The starting design is a helical minibinder of 93 residues, modelled against a MAGE domain-containing protein from Ditrysia.

Target: MVRSTRKEGSTSRVEESPNTNPNAVTECVRYILCREGSKVPIKRSEIKDYLSTSSQISQNDMNSIILESERVLKKIYGFKLVQIASKSGVQYIVVLAELCEDSLLSTVTDVSHRQLLVAALTHIFMTGGPVKDDDMWNFLTETGLLKETDNAGRKIITNLFTKQLYLKYTKVGENELARYVFEWGQRAIEEVPKIFLLNKMAQAFERDPNDWIEQYQVCTVTD

Starting design: MSKFEELKEKYKDSKVYLYIKYLQEAREYNKKGEYGKAKDAYGKAYKARLQIKDSDEDEKEILKKVYSDDDEEAFEKLLEKLIKYYRKNYFPD

Predicted structure:
Amino acid sequence: MVRSTRKEGSTSRVEESPNTNPNAVTECVRYILCREGSKVPIKRSEIKDYLSTSSQISQNDMNSIILESERVLKKIYGFKLVQIASKSGVQYIVVLAELCEDSLLSTVTDVSHRQLLVAALTHIFMTGGPVKDDDMWNFLTETGLLKETDNAGRKIITNLFTKQLYLKYTKVGENELARYVFEWGQRAIEEVPKIFLLNKMAQAFERDPNDWIEQYQVCTVTD
Amino acid sequence: MSKFEELKEKYKDSKVYLYIKYLQEAREYNKKGEYGKAKDAYGKAYKARLQIKDSDEDEKEILKKVYSDDDEEAFEKLLEKLIKYYRKNYFPD
Repeated sequence: MVRSTRKEGSTSRVEESPNTNPNAVTECVRYILCREGSKVPIKRSEIKDYLSTSSQISQNDMNSIILESERVLKKIYGFKLVQIASKSGVQYIVVLAELCEDSLLSTVTDVSHRQLLVAALTHIFMTGGPVKDDDMWNFLTETGLLKETDNAGRKIITNLFTKQLYLKYTKVGENELARYVFEWGQRAIEEVPKIFLLNKMAQAFERDPNDWIEQYQVCTVTD
Repeated sequence: MSKFEELKEKYKDSKVYLYIKYLQEAREYNKKGEYGKAKDAYGKAYKARLQIKDSDEDEKEILKKVYSDDDEEAFEKLLEKLIKYYRKNYFPD
């Protein structure tokens, strides 16, 4: 364990304590922040590869470096690192540590993409998802957010939003009965307040949010 | 002049404005590959974020302006489209 109070002259130590290497934590935080804006998940292997080339670390230090980096990200930068298990291994996404109206201040995103995402998430939430892909396409066409022939717009939903983990797009069923369905992805669960959507929909319907019993229960249990 | 540039001139010392400004700078530095500068800008953004007080009426007004001038109007138009769909297909009465 390397103690921070002994950084001066500590380069000659025979045995390092499990205290996390400050230089490696600084580089890990820098790497994670450089990935924040793209919204693409960060593979644990990508972090390991970066640290192996930019800092001299052992494989056994990775858990402690990531743990301390999570603390720095939250305390200094206001981000949390959310771990996601996938078939290809452990991944992370970077989200705001506290949900608030400020999470909607990410206004640098393309307005048309944001409208598509909010509409898709609202539809999944209001119908009690998962939502079949043909239902989603009919919904987006009827609302005028996509044209029937807009394959590029469909790819934004099936590819970009799923790559960013705003949506989960999975095949269910077998053979010729297989269908794709949409669900909220983990990034949407972390970033988008369901109570905000419910309140806006209730206001527009001139109803009490409590009138949507199942959706309201989801908002009061998970928020 | 864009609405953000108008807010920049009027509220250049606002903590909400500084938060948004530094977030945008951080992401621009990331696009340029200047990761050290991006990290510093992310830190400045959060420091400004922490200085926003619930009781500060000027900051609340700035926050409303940032929301309402571009995003809220677009969101209201989106809601009109969604409500028309749901009335037709799930609440026909």

The binder sits on two patches. Its helices 2 and 3 cover target L33, C34, E36, I76 and Y77, with binder Y42 and Y46 lying against this surface. Helix 5 lays L78, L82, I83, Y85 and Y86 along a largely hydrophobic face that includes target V118, F139, M201 and F205. All structures and outcomes here are computed, and only experiments could confirm them.

## Design 1: D71N

D71N is predicted to be neutral, so the starting design remains the incumbent. Binder D71, in the loop before helix 5, forms a salt bridge with target R114. The uncharged asparagine only grazes target L104 and R114, which suggests that this charge pair contributes little.

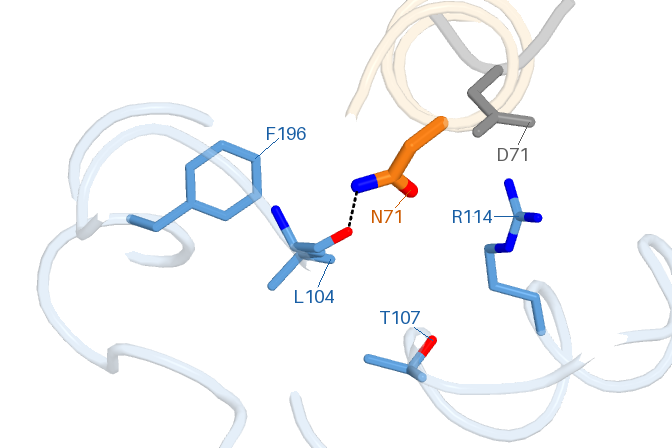
D71N beside target L104, R114 and F196, with the old side chain gray, the new one orange and target residues blue. These views use one predicted model apiece and draw its polar contacts as dashes; the text follows the consensus of the predictions, so the two can differ.

## Design 2: N30K/K81D

With N30K/K81D, computed binding goes down. Binder N30, on helix 2, hydrogen-bonds to the backbone of target L33 and rests against C34, while K81 on helix 5 only skims target T143 to L145. The edited binder cannot be placed reliably, so its new contacts are unknown and neither edit can be singled out. Both are dropped.

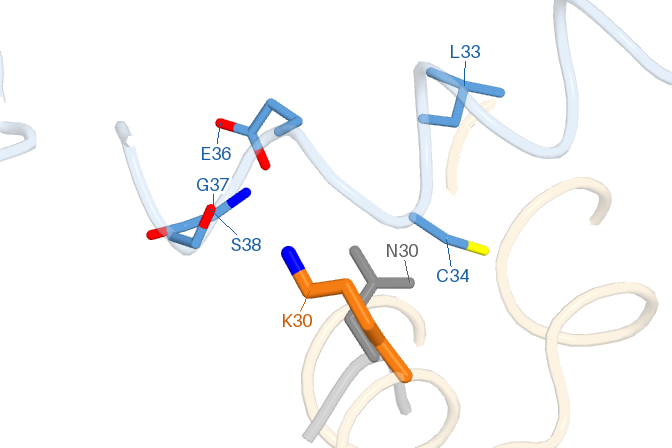
N30K with target L33, C34, E36, G37 and S38.

## Design 3: Y86M

Predicted affinity falls with Y86M, and the incumbent stays. Binder Y86 hydrogen-bonds to target H123 and packs against H123, F139, M201 and F205. Methionine keeps only M201, and binder N89 also loses its hydrogen bond to target E142. Binder Y90 moves against target H123 and T127, but the slim, flexible methionine appears to fill this pocket less well than a ring.

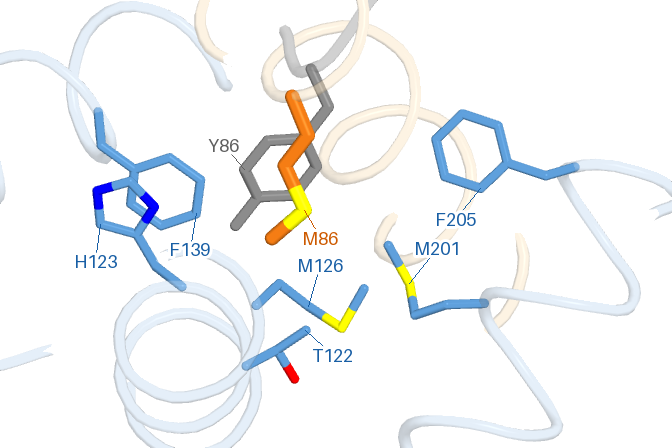
Y86M among target T122, H123, M126, F139, M201 and F205.

## Design 4: R27N/Y46K

R27N/Y46K is inferior by the score and is set aside. It removes the helix 2 arginine that pairs with target E36, along with the helix 3 ring that covers target I76, Y77 and G78. No trustworthy pose emerges, and either loss could be responsible.

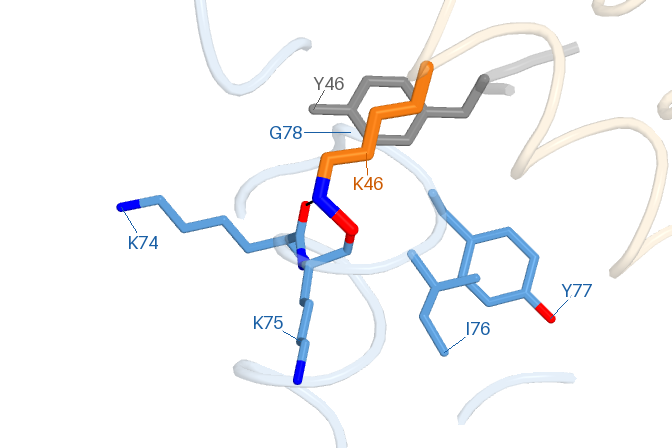
Y46K next to target residues K74 to G78.

## Design 5: N30L

On its own, N30L is predicted to be deleterious and is not kept. Leucine packs against target L33 and C34 but cannot make the asparagine's hydrogen bond to the L33 backbone. Binder K39 also loses contact with target L33. A side chain of similar size seems insufficient here without the polar amide.

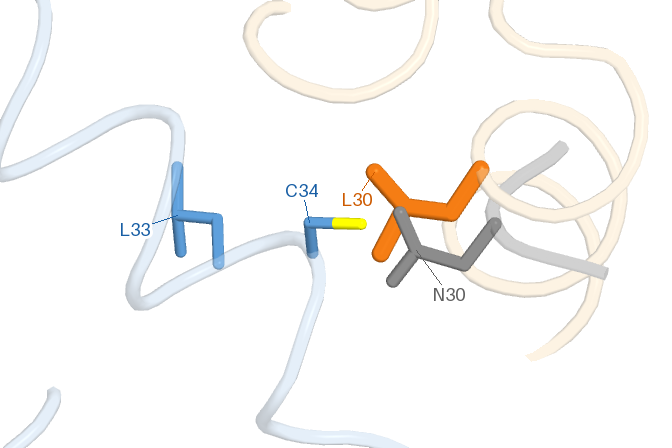
N30L beside target L33 and C34.

## Design 6: Y46Q/Y67F

Predicted affinity is lower for Y46Q/Y67F, so the incumbent holds. Binder Q46 still reaches target I76, Y77 and G78, though without a broad aromatic face. On helix 4, Y67 rested on target L105, whereas F67 finds no lasting partner. Binder R49 gains a hydrogen bond to the backbone of target E98, while N30 slips off target C34. The cost cannot be divided between the two edits.

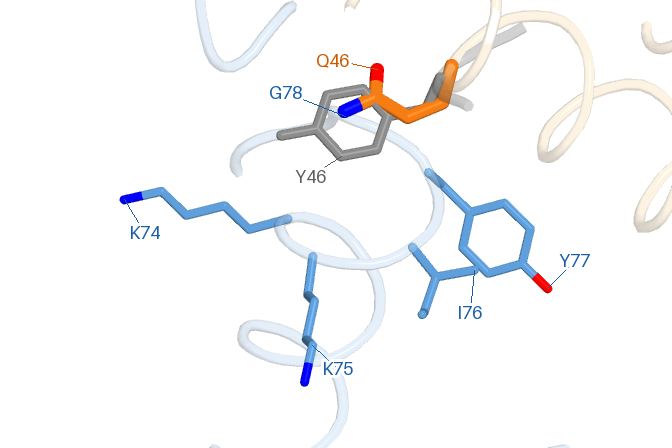
Y46Q alongside target K74, K75, I76, Y77 and G78.

## Design 7: G43S

G43S lowers computed binding and is discarded. Binder G43, on helix 3, lies just within reach of target I76 and Y77. Serine packs against Y77, and binder R49 gains a salt bridge to target E98. These gains do not explain the decline, though even a small side chain may crowd so close an approach.

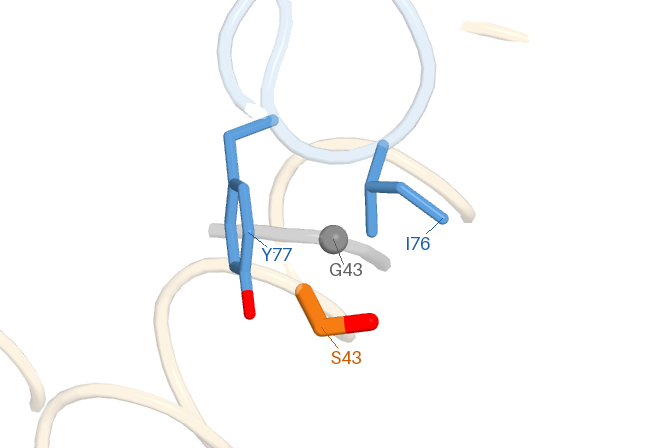
G43S facing target I76 and Y77.

## Design 8: Y46L/I83L

The pair Y46L/I83L is predicted to be deleterious, leaving the incumbent in place. Binder L46 retains target Y77 and G78 but loses I76. On helix 5, L83 retains target A204 and F205 but loses M201. The hydrogen bond from binder N89 to target E142 also disappears. Both edits preserve hydrophobic character, so shape may matter at one or both sites.

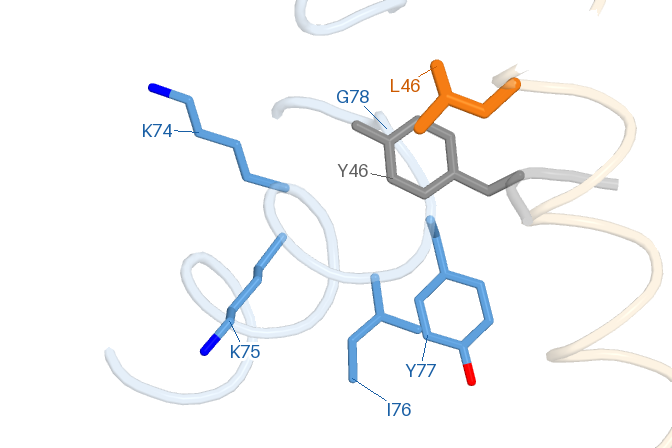
Y46L with target residues K74 to G78.

## Design 9: R49F

With R49F, predicted affinity rises, and this design becomes the incumbent. Binder R49, on helix 3, had no consistent partner. Phenylalanine settles against target C100, and binder Y19 picks up target L105, although binder K39 and L82 lose target L33 and A119, respectively. Replacing a flexible, charged side chain with a ring that can bury nonpolar surface plausibly accounts for the gain.

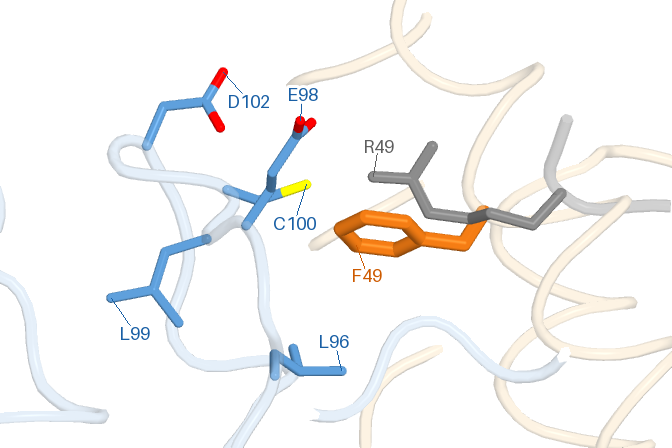
R49F near target L96, E98, L99, C100 and D102.

## Design 10: E59Q/I83V

Added to R49F, E59Q/I83V is predicted to be beneficial, and both edits join the incumbent. On helix 4, binder E59 had no stable contact, whereas Q59 hydrogen-bonds to the backbone of target K75. The smaller V83 keeps target A204 and F205 while giving up M201.

The whole pose also shifts. Binder Y19 leaves target L105 and hydrogen-bonds to the backbone of I76, binder L23 meets target Y77, and binder K3 pairs with target D102. The salt bridge between binder R27 and target E36 is lost. The benefit may come from this reseating, and neither edit can claim it alone.

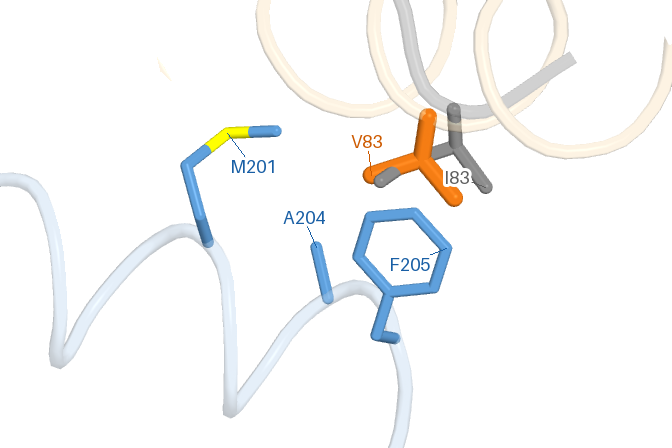
I83V against target M201, A204 and F205.

## Design 11: S55N/Y90F

S55N/Y90F leaves computed binding essentially unchanged and is not carried forward. Binder loop position 55 has no regular contact as either serine or asparagine. Y90, at the end of helix 5, only brushes target H123, T127 and D135, and phenylalanine holds none of them. New salt bridges from binder D54 and D56 to target K75 bring no evident net gain.

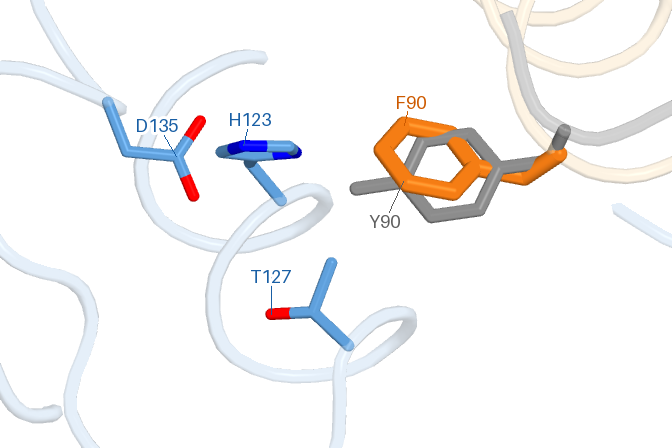
Y90F near target H123, T127 and D135.

## Design 12: K3N

K3N scores level with the incumbent, which is retained. Binder K3, on helix 1, forms a salt bridge with target D102, and asparagine leaves that contact behind. As with D71N, a charge pair proves dispensable in the model, perhaps because water competes for both partners.

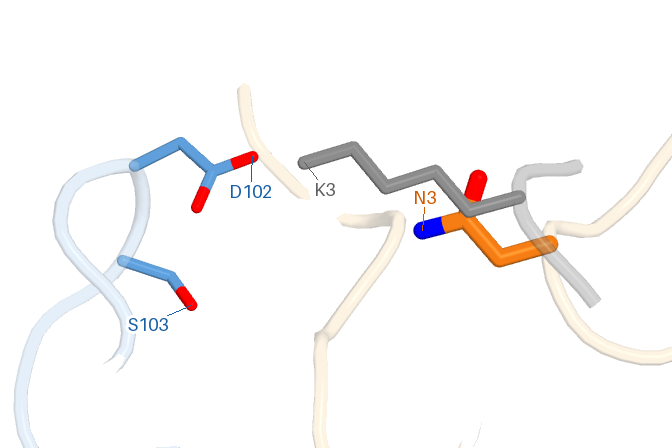
K3N beside target D102 and S103.

## Design 13: Y86L

The edit Y86L is predicted to be neutral and is not adopted. In the incumbent, binder Y86 hydrogen-bonds to target H123 and touches H123, M126, F139, M201 and F205. Leucine keeps just M126 and F205, while binder Y90 moves onto target H123. The tyrosine hydrogen bond therefore seems optional in this pose. Leucine fares better than methionine did, but the pose has changed in between, so the two are not directly comparable.

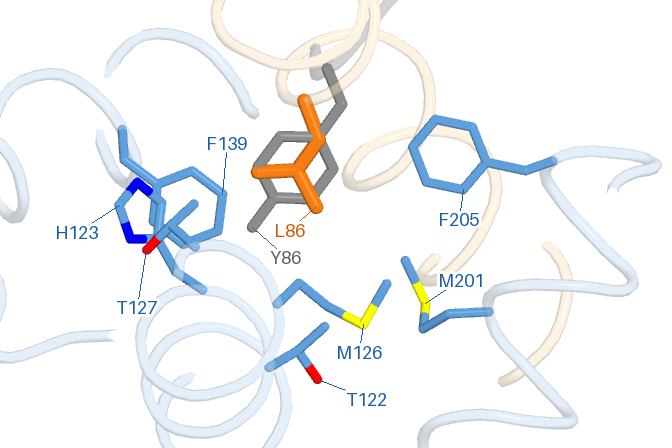
Y86L among target T122, H123, M126, T127, F139, M201 and F205.

## Design 14: Y46V

Predicted affinity falls sharply with Y46V, and the incumbent stands. Binder Y46 now packs against target I76, but the short, branched valine makes no sustained contact. The losses spread: binder L23 leaves target Y77, Y35 leaves target S38, and R27 loses a hydrogen bond to the backbone of target S106. This single edit suggests that the tyrosine helps seat helices 2 and 3, consistent with the lower predictions for every earlier design that replaced it.

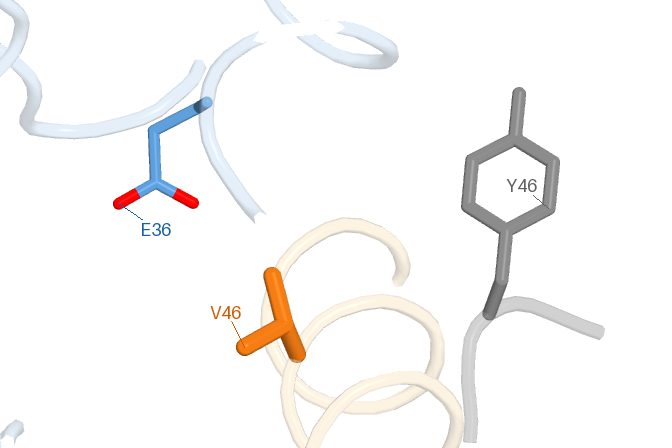
Y46V with target E36, shown with the old binder laid onto the new pose.

## Design 15: E57M/Y86F

E57M/Y86F is superior by the score and becomes the incumbent. Binder loop position 57 has no persistent target contact before or after. F86 gives up the hydrogen bond to target H123 and the contact with F139, but packs against T122, H123, M126, M201 and F205. Binder F91 also reaches target M126. A nonpolar ring plausibly suits this pocket, keeping coverage that methionine and leucine lose without having to accommodate a hydroxyl. However, Y86F is not tested alone, so E57M may contribute.

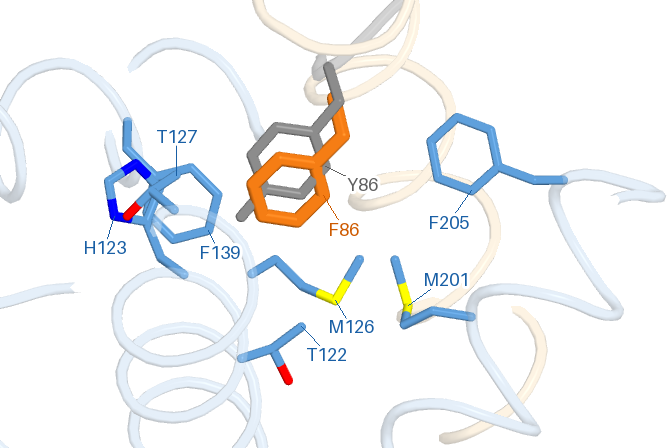
Y86F surrounded by target T122, H123, M126, T127, F139, M201 and F205.

## What this target wants

The best design carries R49F/E57M/E59Q/I83V/Y86F. Its predicted binding is far better than that of the start, and its interface is modelled with confidence.

Final design: MSKFEELKEKYKDSKVYLYIKYLQEAREYNKKGEYGKAKDAYGKAYKAFLQIKDSDMDQKEILKKVYSDDDEEAFEKLLEKLVKYFRKNYFPD

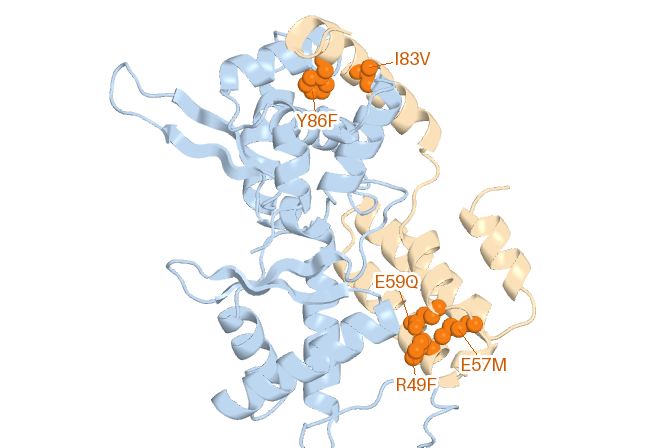
The whole final complex, with the target pale blue, the binder pale orange and side chains that differ from the start as orange spheres.

Around target K75, I76 and Y77, the predictions favor aromatic packing supported by hydrogen bonds to the backbone. Keep binder Y46 and place phenylalanine at 49, which ends up against target K75 and I76. Binder Y19, Q59 and Y67 supply the backbone hydrogen bonds, while Y42, never edited, spans target L33, E36, Y77 and F79.

On the face formed by target V118, T122, M126, F139, M201 and F205, the predictions favor hydrophobic side chains on helix 5. The best combination has phenylalanine at binder 86 and valine at 83, though each arrives with a second edit. The untested binder L78, L82, Y85 and F91 complete this surface.

The modelled results argue against replacing binder Y46, especially with valine, and, in the starting pose, against leucine at 30, serine at 43 and methionine at 86. The salt bridges made by binder K3 and D71 appear expendable, so well-fitted packing deserves priority over those charge pairs.